Mutational analysis of a minibinder designed against ferredoxin

Target, ferredoxin: MGKYKLEHDRPNCIGCGACAAVCPEFWEMVEDGKSDIKGAPTRSDHWQEAEFDEKDFEGNKEAADACPVNVIHITNKETGEKVI

Starting binder, a helical design of 74 residues: MSREERRMLRLIEAAIANPEVFRAHPEAYMRKYRKIMRKYARSREIRRAFRELHRRFPEVLEEHFSEEELRLFL

Co-folded model of the target and the binder:
């Protein structure tokens, strides 16, 4: 079970590739020039959502920090804290 | 090299790897690069990466950084 919620505002992604370079375990570049969270379902608002555990926090935080347009968000599901 | 320095290098490398995206959205990158260079200007690896970014995109960096900033960072 994942402690953290990972969200991607994909409509506003510019396709910089930083997230996939930093955290390839979770992120990949796809054919339309944007990135995906690997295996993540797409919501009705076209955002993507996934979960991850503490061992993957640093990688996904690095991906979020590297995004020049800040479209990657992380929430601590146990506390409700919005990390980024 | 520290973990934070390595993350900063990857951001610079991403711009080099995706030049059309970097050229289309320079302001987003420049906010982060200014913070990187102010914190890590003494890092040999960071300065080398920033010099390469400048070599590949001179007009972009010169438009967004002052001459004084470029002297400090290059």
């Amino acid at each position: 079970m994942g402690k953290y919620k990972l969200e991607h505002d994909r409509p506003n992604c510019i396709g910089c590739g930083a997230c996939a370079a930093v955290c390839p375990e979770f992120w990949e570049m796809v054919e339309d020039g944007k990135s995906d969270i690997k295996g993540a379902p797409t919501r009705s608002d076209h955002w993507q959502e996934a979960e991850f555990d503490e061992k993957d926090f640093e990688g996904n935080k690095e991906a979020a920090d590297a995004c020049p347009v800040n479209v990657i968000h992380i929430t601590n599901k146990e506390t409700g804290e919005k990390v980024i | 090299m520290s973990r934070e320095e390595r993350r900063m290098l990857r951001l610079i490398e991403a711009a080099i790897a995706n030049p059309e995206v970097f050229r289309a959205h320079p302001e987003a990158y420049m906010r982060k690069y200014r913070k990187i260079m102010r914190k890590y200007a003494r890092s040999r690896e960071i300065r080398r990466a920033f010099r390469e970014l400048h070599r590949r995109f001179p007009e972009v960096l010169e438009e967004h950084f002052s001459e004084e900033e470029l002297r400090l960072f290059l």

The site on the target comprised two loop segments (I14 to G17 and C67 to N70), helical residues A18, A21, V22, E58, E62, A64, D65 and A66, and strand residues M29 and G33. Small and nonpolar side chains thus lay beside an acidic patch. All structures and binding effects described here were computed, and none was measured. The starting binder could not be placed on the target with confidence.

(1) As a result of R3K and L11S, predicted affinity toward the target was neither gained nor lost to any clear extent. Both mutations lay in binder helix 1, the first preserving a positive charge and the second replacing a hydrophobic side chain with a small polar one. Neither design docked reliably, so no contacts could be compared, and the starting sequence was kept.

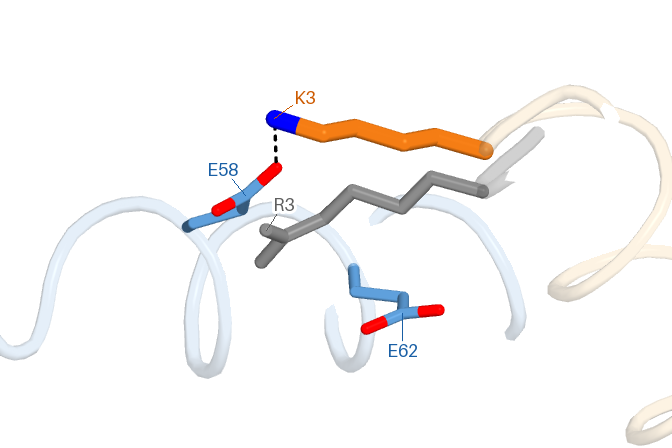
R3K near target E58 and E62, with the old side chain in gray, the new one in orange and target residues in blue. Only one of the repeated predictions is pictured each time, with dashes for its possible hydrogen bonds; the text counts only contacts that most of the models share.

(2) Of the two, the starting design and the V21A/A28K variant, the better predicted binder was the starting design. The mutations trimmed a hydrophobic side chain in helix 2 and added a long, charged one in helix 3. With both binding modes uncertain, contacts offered no explanation.

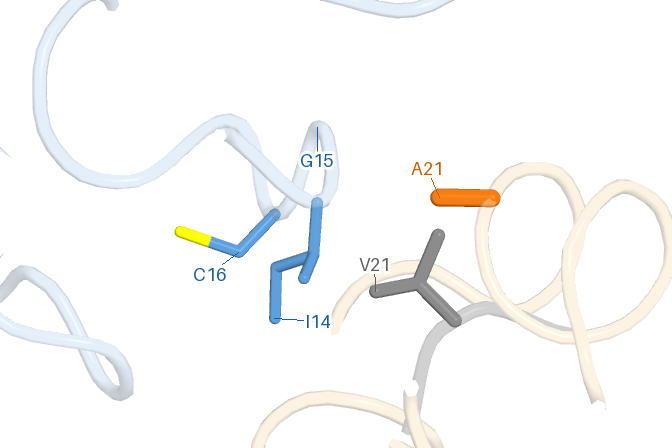
V21A with target I14, G15 and C16.

(3) In the A14T/N18R variant, the binder's predicted hold on the target was stronger. A defined complex now emerged, in which binder T14, in helix 1, rested against target A18, and binder R18, in the following loop, against target C16. The larger side chains may have reached surface that alanine and asparagine could not, although their separate contributions were unknown. Both mutations were carried forward.

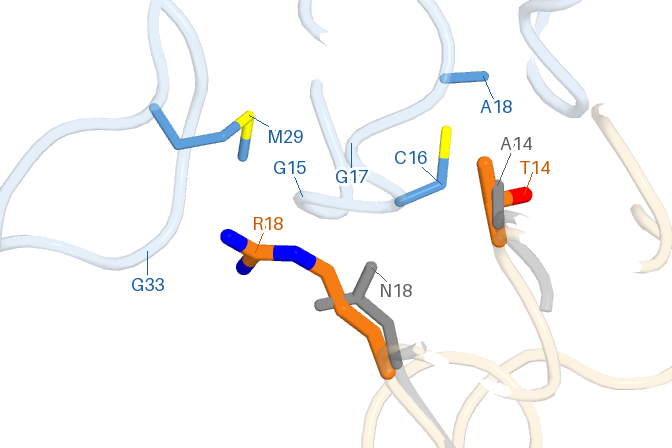
A14T and N18R with target G15 to A18, M29 and G33.

(4) As a result of L11D and H25V, much of the predicted affinity was lost. Binder L11 had packed against target A66 and P68, and binder H25, in a loop, against target I14, but the variant had no reliable placement. A carboxylate on a nonpolar patch beside acidic residues was a plausible cause, though the loss of the histidine ring may also have mattered.

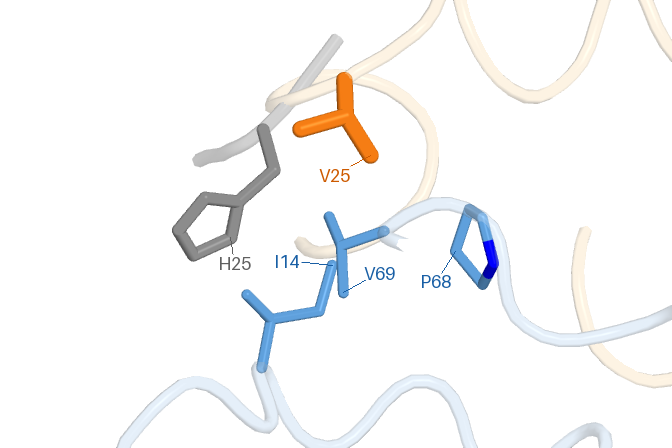
H25V with target I14, P68 and V69.

(5) Between the best design so far and the V21W/A28F variant, the prediction favored the former by a wide margin. Binder V21 had lain against target I14, G15 and C16, and binder A28 against target P68. With aromatic rings at both positions, the complex was no longer well defined, suggesting that at least one of these close contacts had no room for the added bulk.

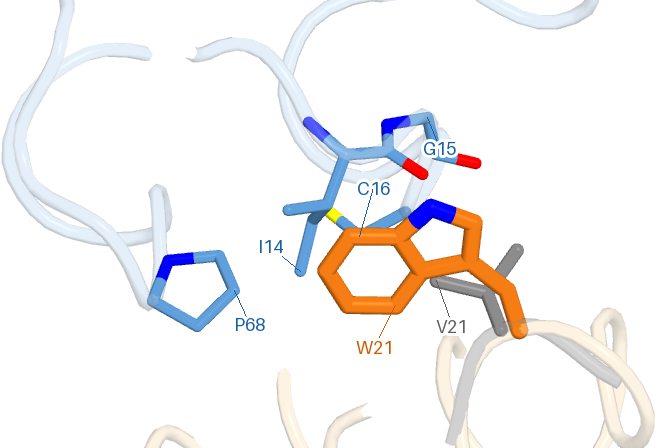
V21W with target I14, G15, C16 and P68, the variant superimposed on the earlier design's pose.

(6) In the H25W/K32G variant, the modelled hold on the target was much weaker, and the docking became uncertain. Binder K32, in helix 3, had hydrogen-bonded to target N70 and the backbone of D65 and C67, while packing against C67 and P68. Glycine could supply none of these side-chain contacts and tends to destabilize helices. The bulkier tryptophan may also have disturbed the contact of position 25 with target I14.

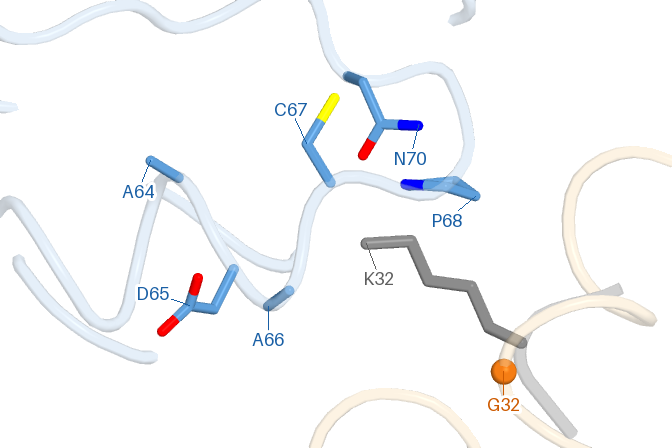
K32G with target A64 to P68 and N70, the variant superimposed on the earlier design's pose.

(7) With R18P and K32E, predicted affinity fell sharply, and no dependable complex was obtained. Proline removed the long side chain that had touched target C16 and would constrain the binder loop. Glutamate could not donate the hydrogen bonds of K32 and would bring negative charge toward target D65. Either mutation could have accounted for the loss.

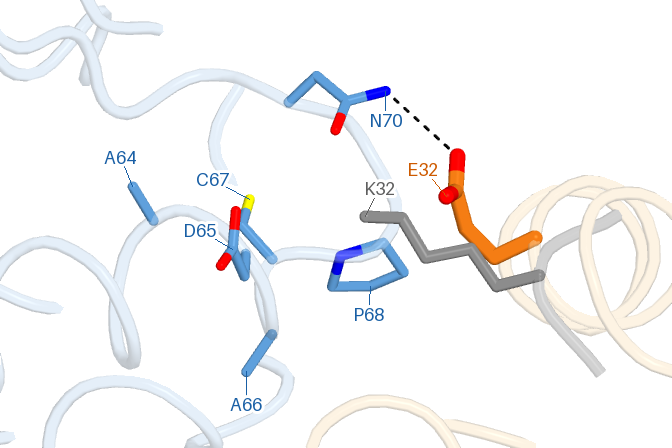
K32E with target A64 to P68 and N70.

(8) Of the best design so far and the L11V variant, the variant was by far the better predicted binder. Valine kept the contact with target A66 but gave up P68. Nearby, binder T14 moved from target A18 to G17, and binder R10 moved from target V22 to A21, hydrogen-bonding to its backbone. The shorter side chain apparently let helix 1 settle more favorably, even though binder R7 lost a salt bridge to target D65. L11V was retained.

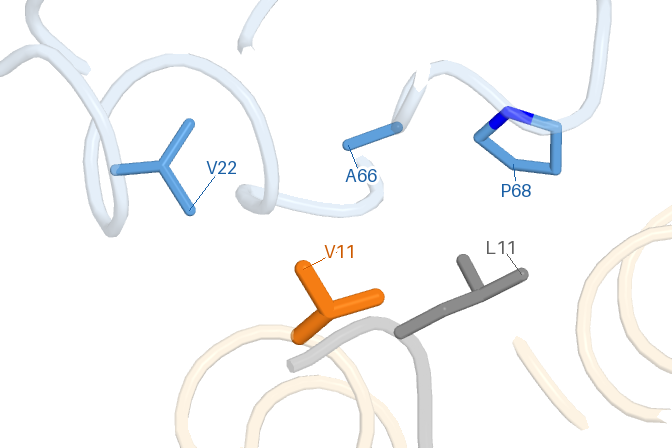
L11V with target V22, A66 and P68.

(9) In the F57H/E59G variant, the computed hold on the target was much weaker. Neither binder position, 57 in a loop or 59 in helix 5, touched the target consistently before or after mutation. Binder T14 nevertheless returned from target G17 to A18, which hinted at an indirect effect through the binder's fold.

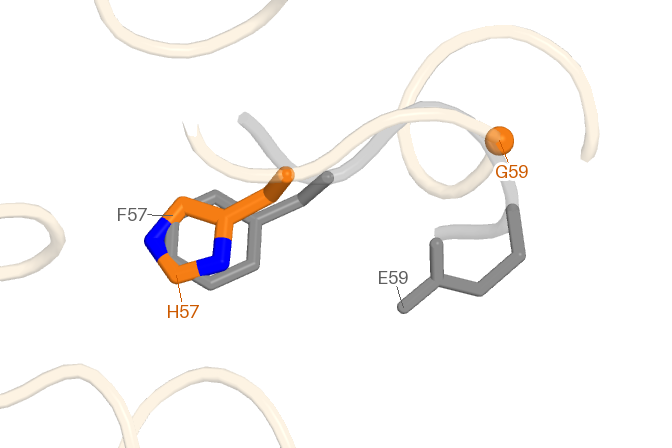
F57H and E59G, with no target residue near enough to be drawn.

(10) As a result of K39R, predicted affinity was essentially unchanged. This helix 3 position made no lasting contact with the target as either residue, and the positive charge was preserved. The mutation was not carried forward.

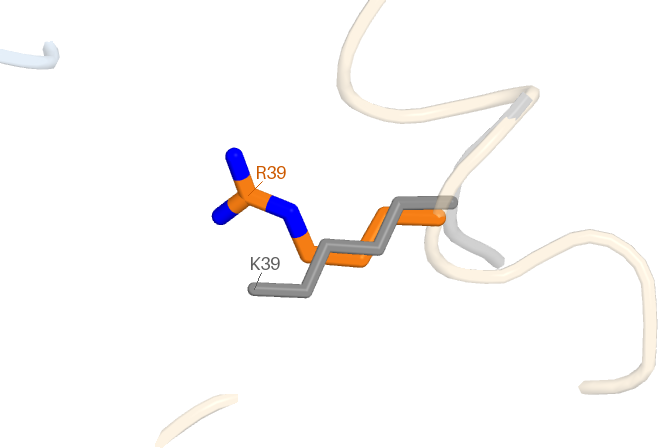
K39R, with no target residue near enough to be drawn.

(11) Of the best design so far and the Y33F variant, the former was predicted to bind much better. The mutation removed only a hydroxyl group from a helix 3 residue that had no persistent target contact, yet binder T14 again shifted from target G17 to A18. The hydroxyl may have supported the binder's own structure, but the interface contacts did not explain so large a loss.

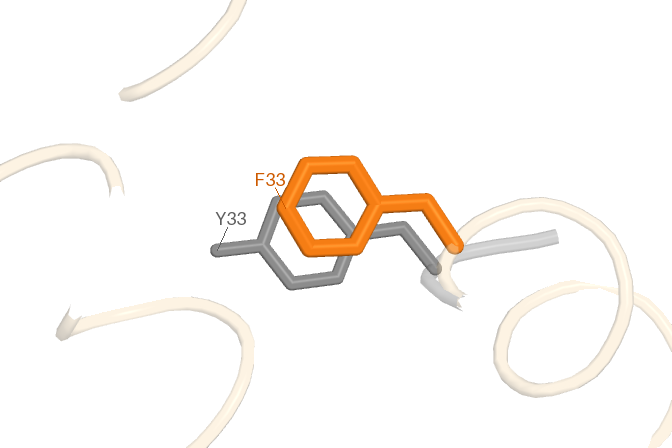
Y33F, with no target residue near enough to be drawn.

(12) In the F57H variant, the predicted hold on the target was much weaker. Position 57 remained out of steady contact, and binder T14 once more exchanged target G17 for A18. F57H alone was therefore enough to produce a loss like that of variant 9, perhaps because the more polar histidine packed poorly within the binder.

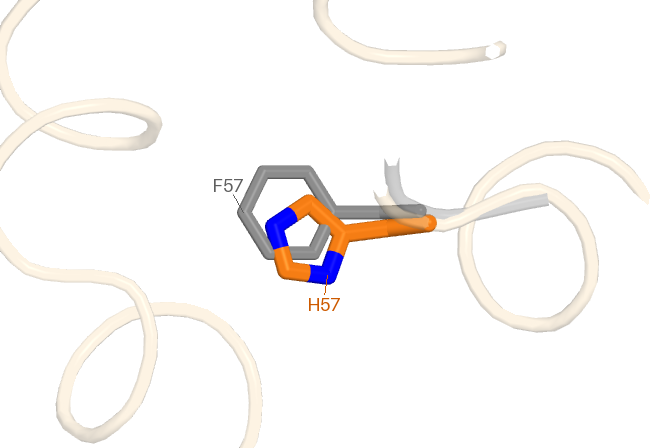
F57H, with no target residue near enough to be drawn.

(13) As a result of R7K, predicted affinity was gained. In helix 1, arginine had formed a salt bridge with target E58 and packed against E62. Lysine instead paired with E62 and packed against both E62 and target V22. Its slimmer side chain seemed to suit this boundary between acidic and nonpolar surface, and it was retained.

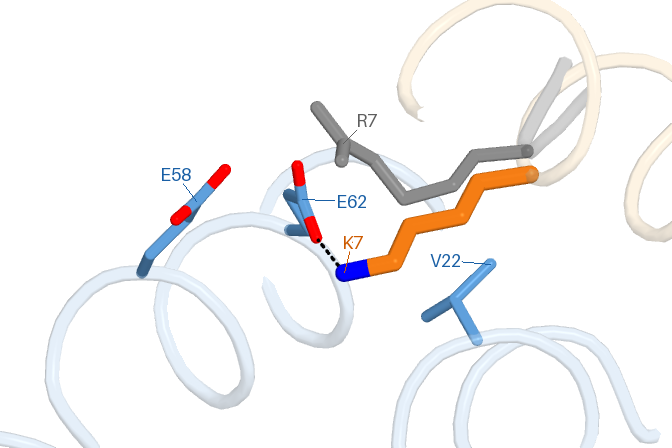
R7K with target V22, E58 and E62.

(14) Between the best design so far and the V11D/V21M variant, the former was much the better predicted binder. The two binder valines had covered target A66 and target I14 to C16, respectively, whereas the variant could not be positioned reliably. As in variant 4, aspartate placed charge at a nonpolar contact, but the longer methionine may also have crowded the target loop.

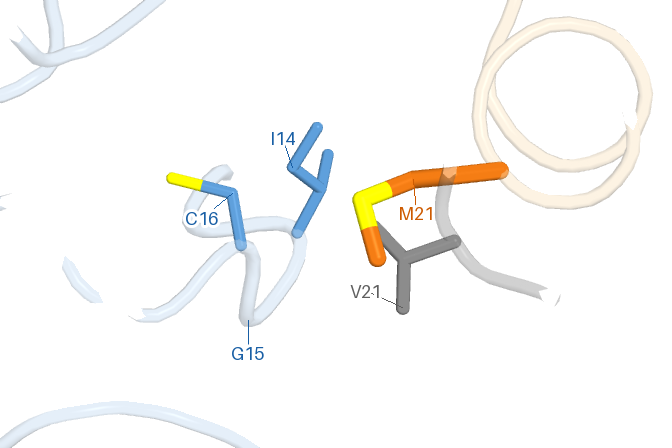
V21M with target I14, G15 and C16.

(15) In the V11A/T14D variant, the modelled hold was much weaker, and the binding mode was unresolved. Alanine offered less surface to target A66, while aspartate put a charge where binder T14 had lain against target G17. Lost packing and the cost of burying a carboxylate were both possible causes.

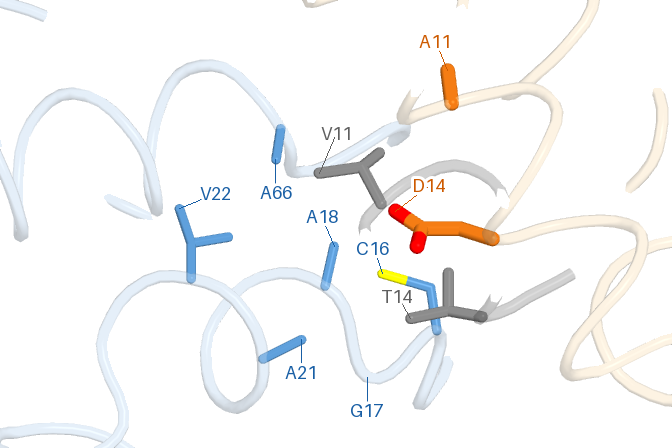
V11A and T14D with target C16 to A18, A21, V22 and A66.

(16) V11M brought a large loss of predicted affinity. Methionine still touched target A66, and binder R3 gained salt bridges to target E58 and E62. However, binder T14 left target G17, and binder R18 lost a hydrogen bond to the backbone of target G33. Together with the leucine result, this suggested that a long side chain at position 11 kept helix 1 from seating well.

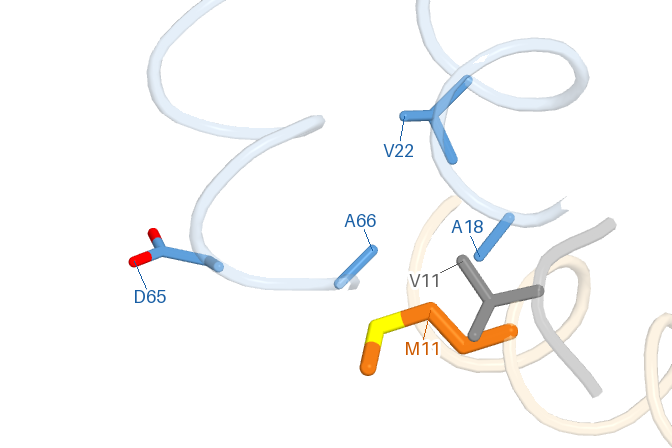
V11M with target A18, V22, D65 and A66.

(17) Of the best design so far and the R10I variant, the former was strongly favored in predicted binding. Arginine had packed against target A21, whereas isoleucine contacted V22. Binder T14 shifted from target G17 to A18, and the bond from binder R18 to target G33 disappeared. A new salt bridge (binder R3 to target E58) and backbone hydrogen bond (binder K32 to target C67) evidently did not compensate.

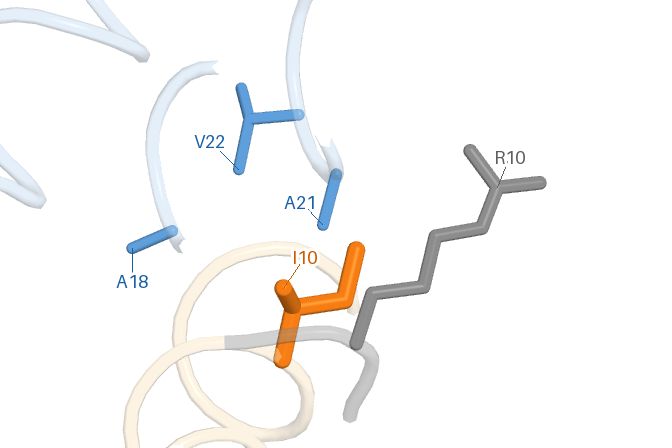
R10I with target A18, A21 and V22.

(18) In the K7T variant, the predicted hold on the target was much weaker. Threonine touched target E62, D65 and A66 but lacked lysine's salt bridge to E62 and its contact with V22. Binder T14, R18 and A28 lost their links to target G17, G33 and P68, respectively. As in variant 16, binder R3 gained salt bridges to target E58 and E62, so charge pairing there appeared a poor substitute for the lost contacts.

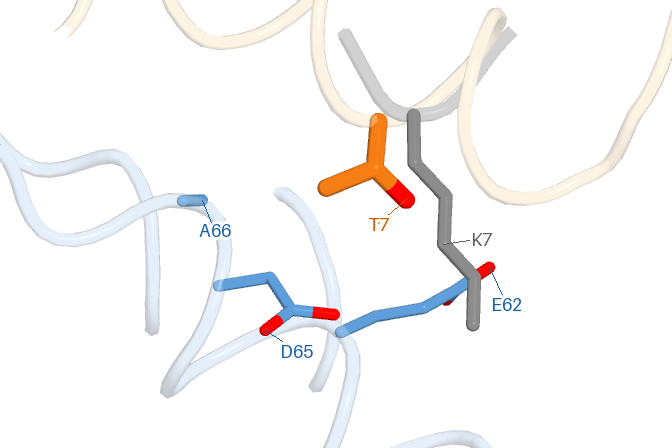
K7T with target E62, D65 and A66, the old binder superimposed on the new pose.

(19) As a result of R56L and F73L, predicted affinity was gained. Neither position, in binder helices 4 and 6, made steady contact with the target. Binder K32 added packing against target D65, while binder V21 lost contact with target G15 and C16. These shifts did not readily explain the gain, which may have arisen within the binder and could not be assigned to either mutation. Both were retained.

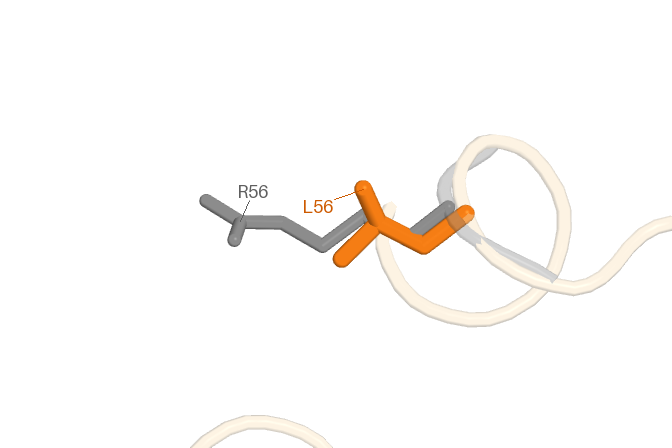
R56L, with no target residue near enough to be drawn.

The best design overall carried R7K, L11V, A14T, N18R, R56L and F73L. It had a confidently modelled interface and was predicted to bind far better than the starting design.

Final binder: MSREERKMLRVIETAIARPEVFRAHPEAYMRKYRKIMRKYARSREIRRAFRELHRLFPEVLEEHFSEEELRLLL

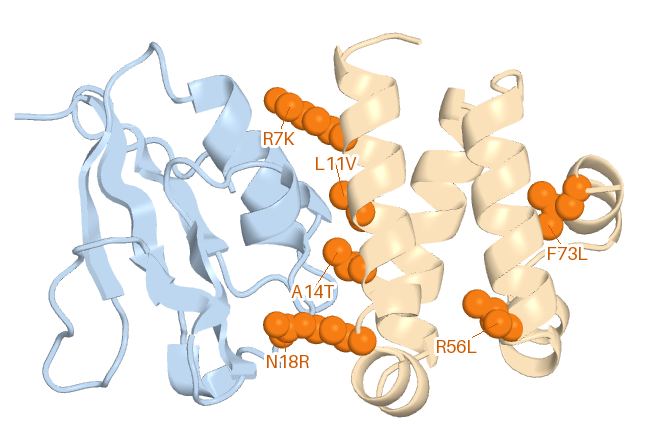
The final complex, with the target in pale blue, the binder in pale orange and side chains that differ from the start as orange spheres.

Against this target, the predictions favored compact side chains at the center of the interface: binder V11 against target A18 and A66, and binder T14 against target G17. Long, positively charged residues flanked them. Binder K7 paired with target E62, R10 lay against target A21, R18 hydrogen-bonded to the backbone of target G15 and G33, and K32 to target N70 and the backbone of D65. Binder V21 and H25 covered target I14, while binder A28 and Y29 met target P68. Binder E4 remained close to the like-charged target E58 and was not tested.

The predictions disfavored longer side chains than valine at binder position 11, threonine at 7 and isoleucine at 10. Acidic residues at 11, 14 or 32 and added bulk at 21, 25 or 28 also fared poorly, although only paired mutations tested them. Extra salt bridges did not rescue variants that lost the contacts with target G17 and G33. The predictions also favored preserving binder Y33 and F57, even though neither touched the target consistently.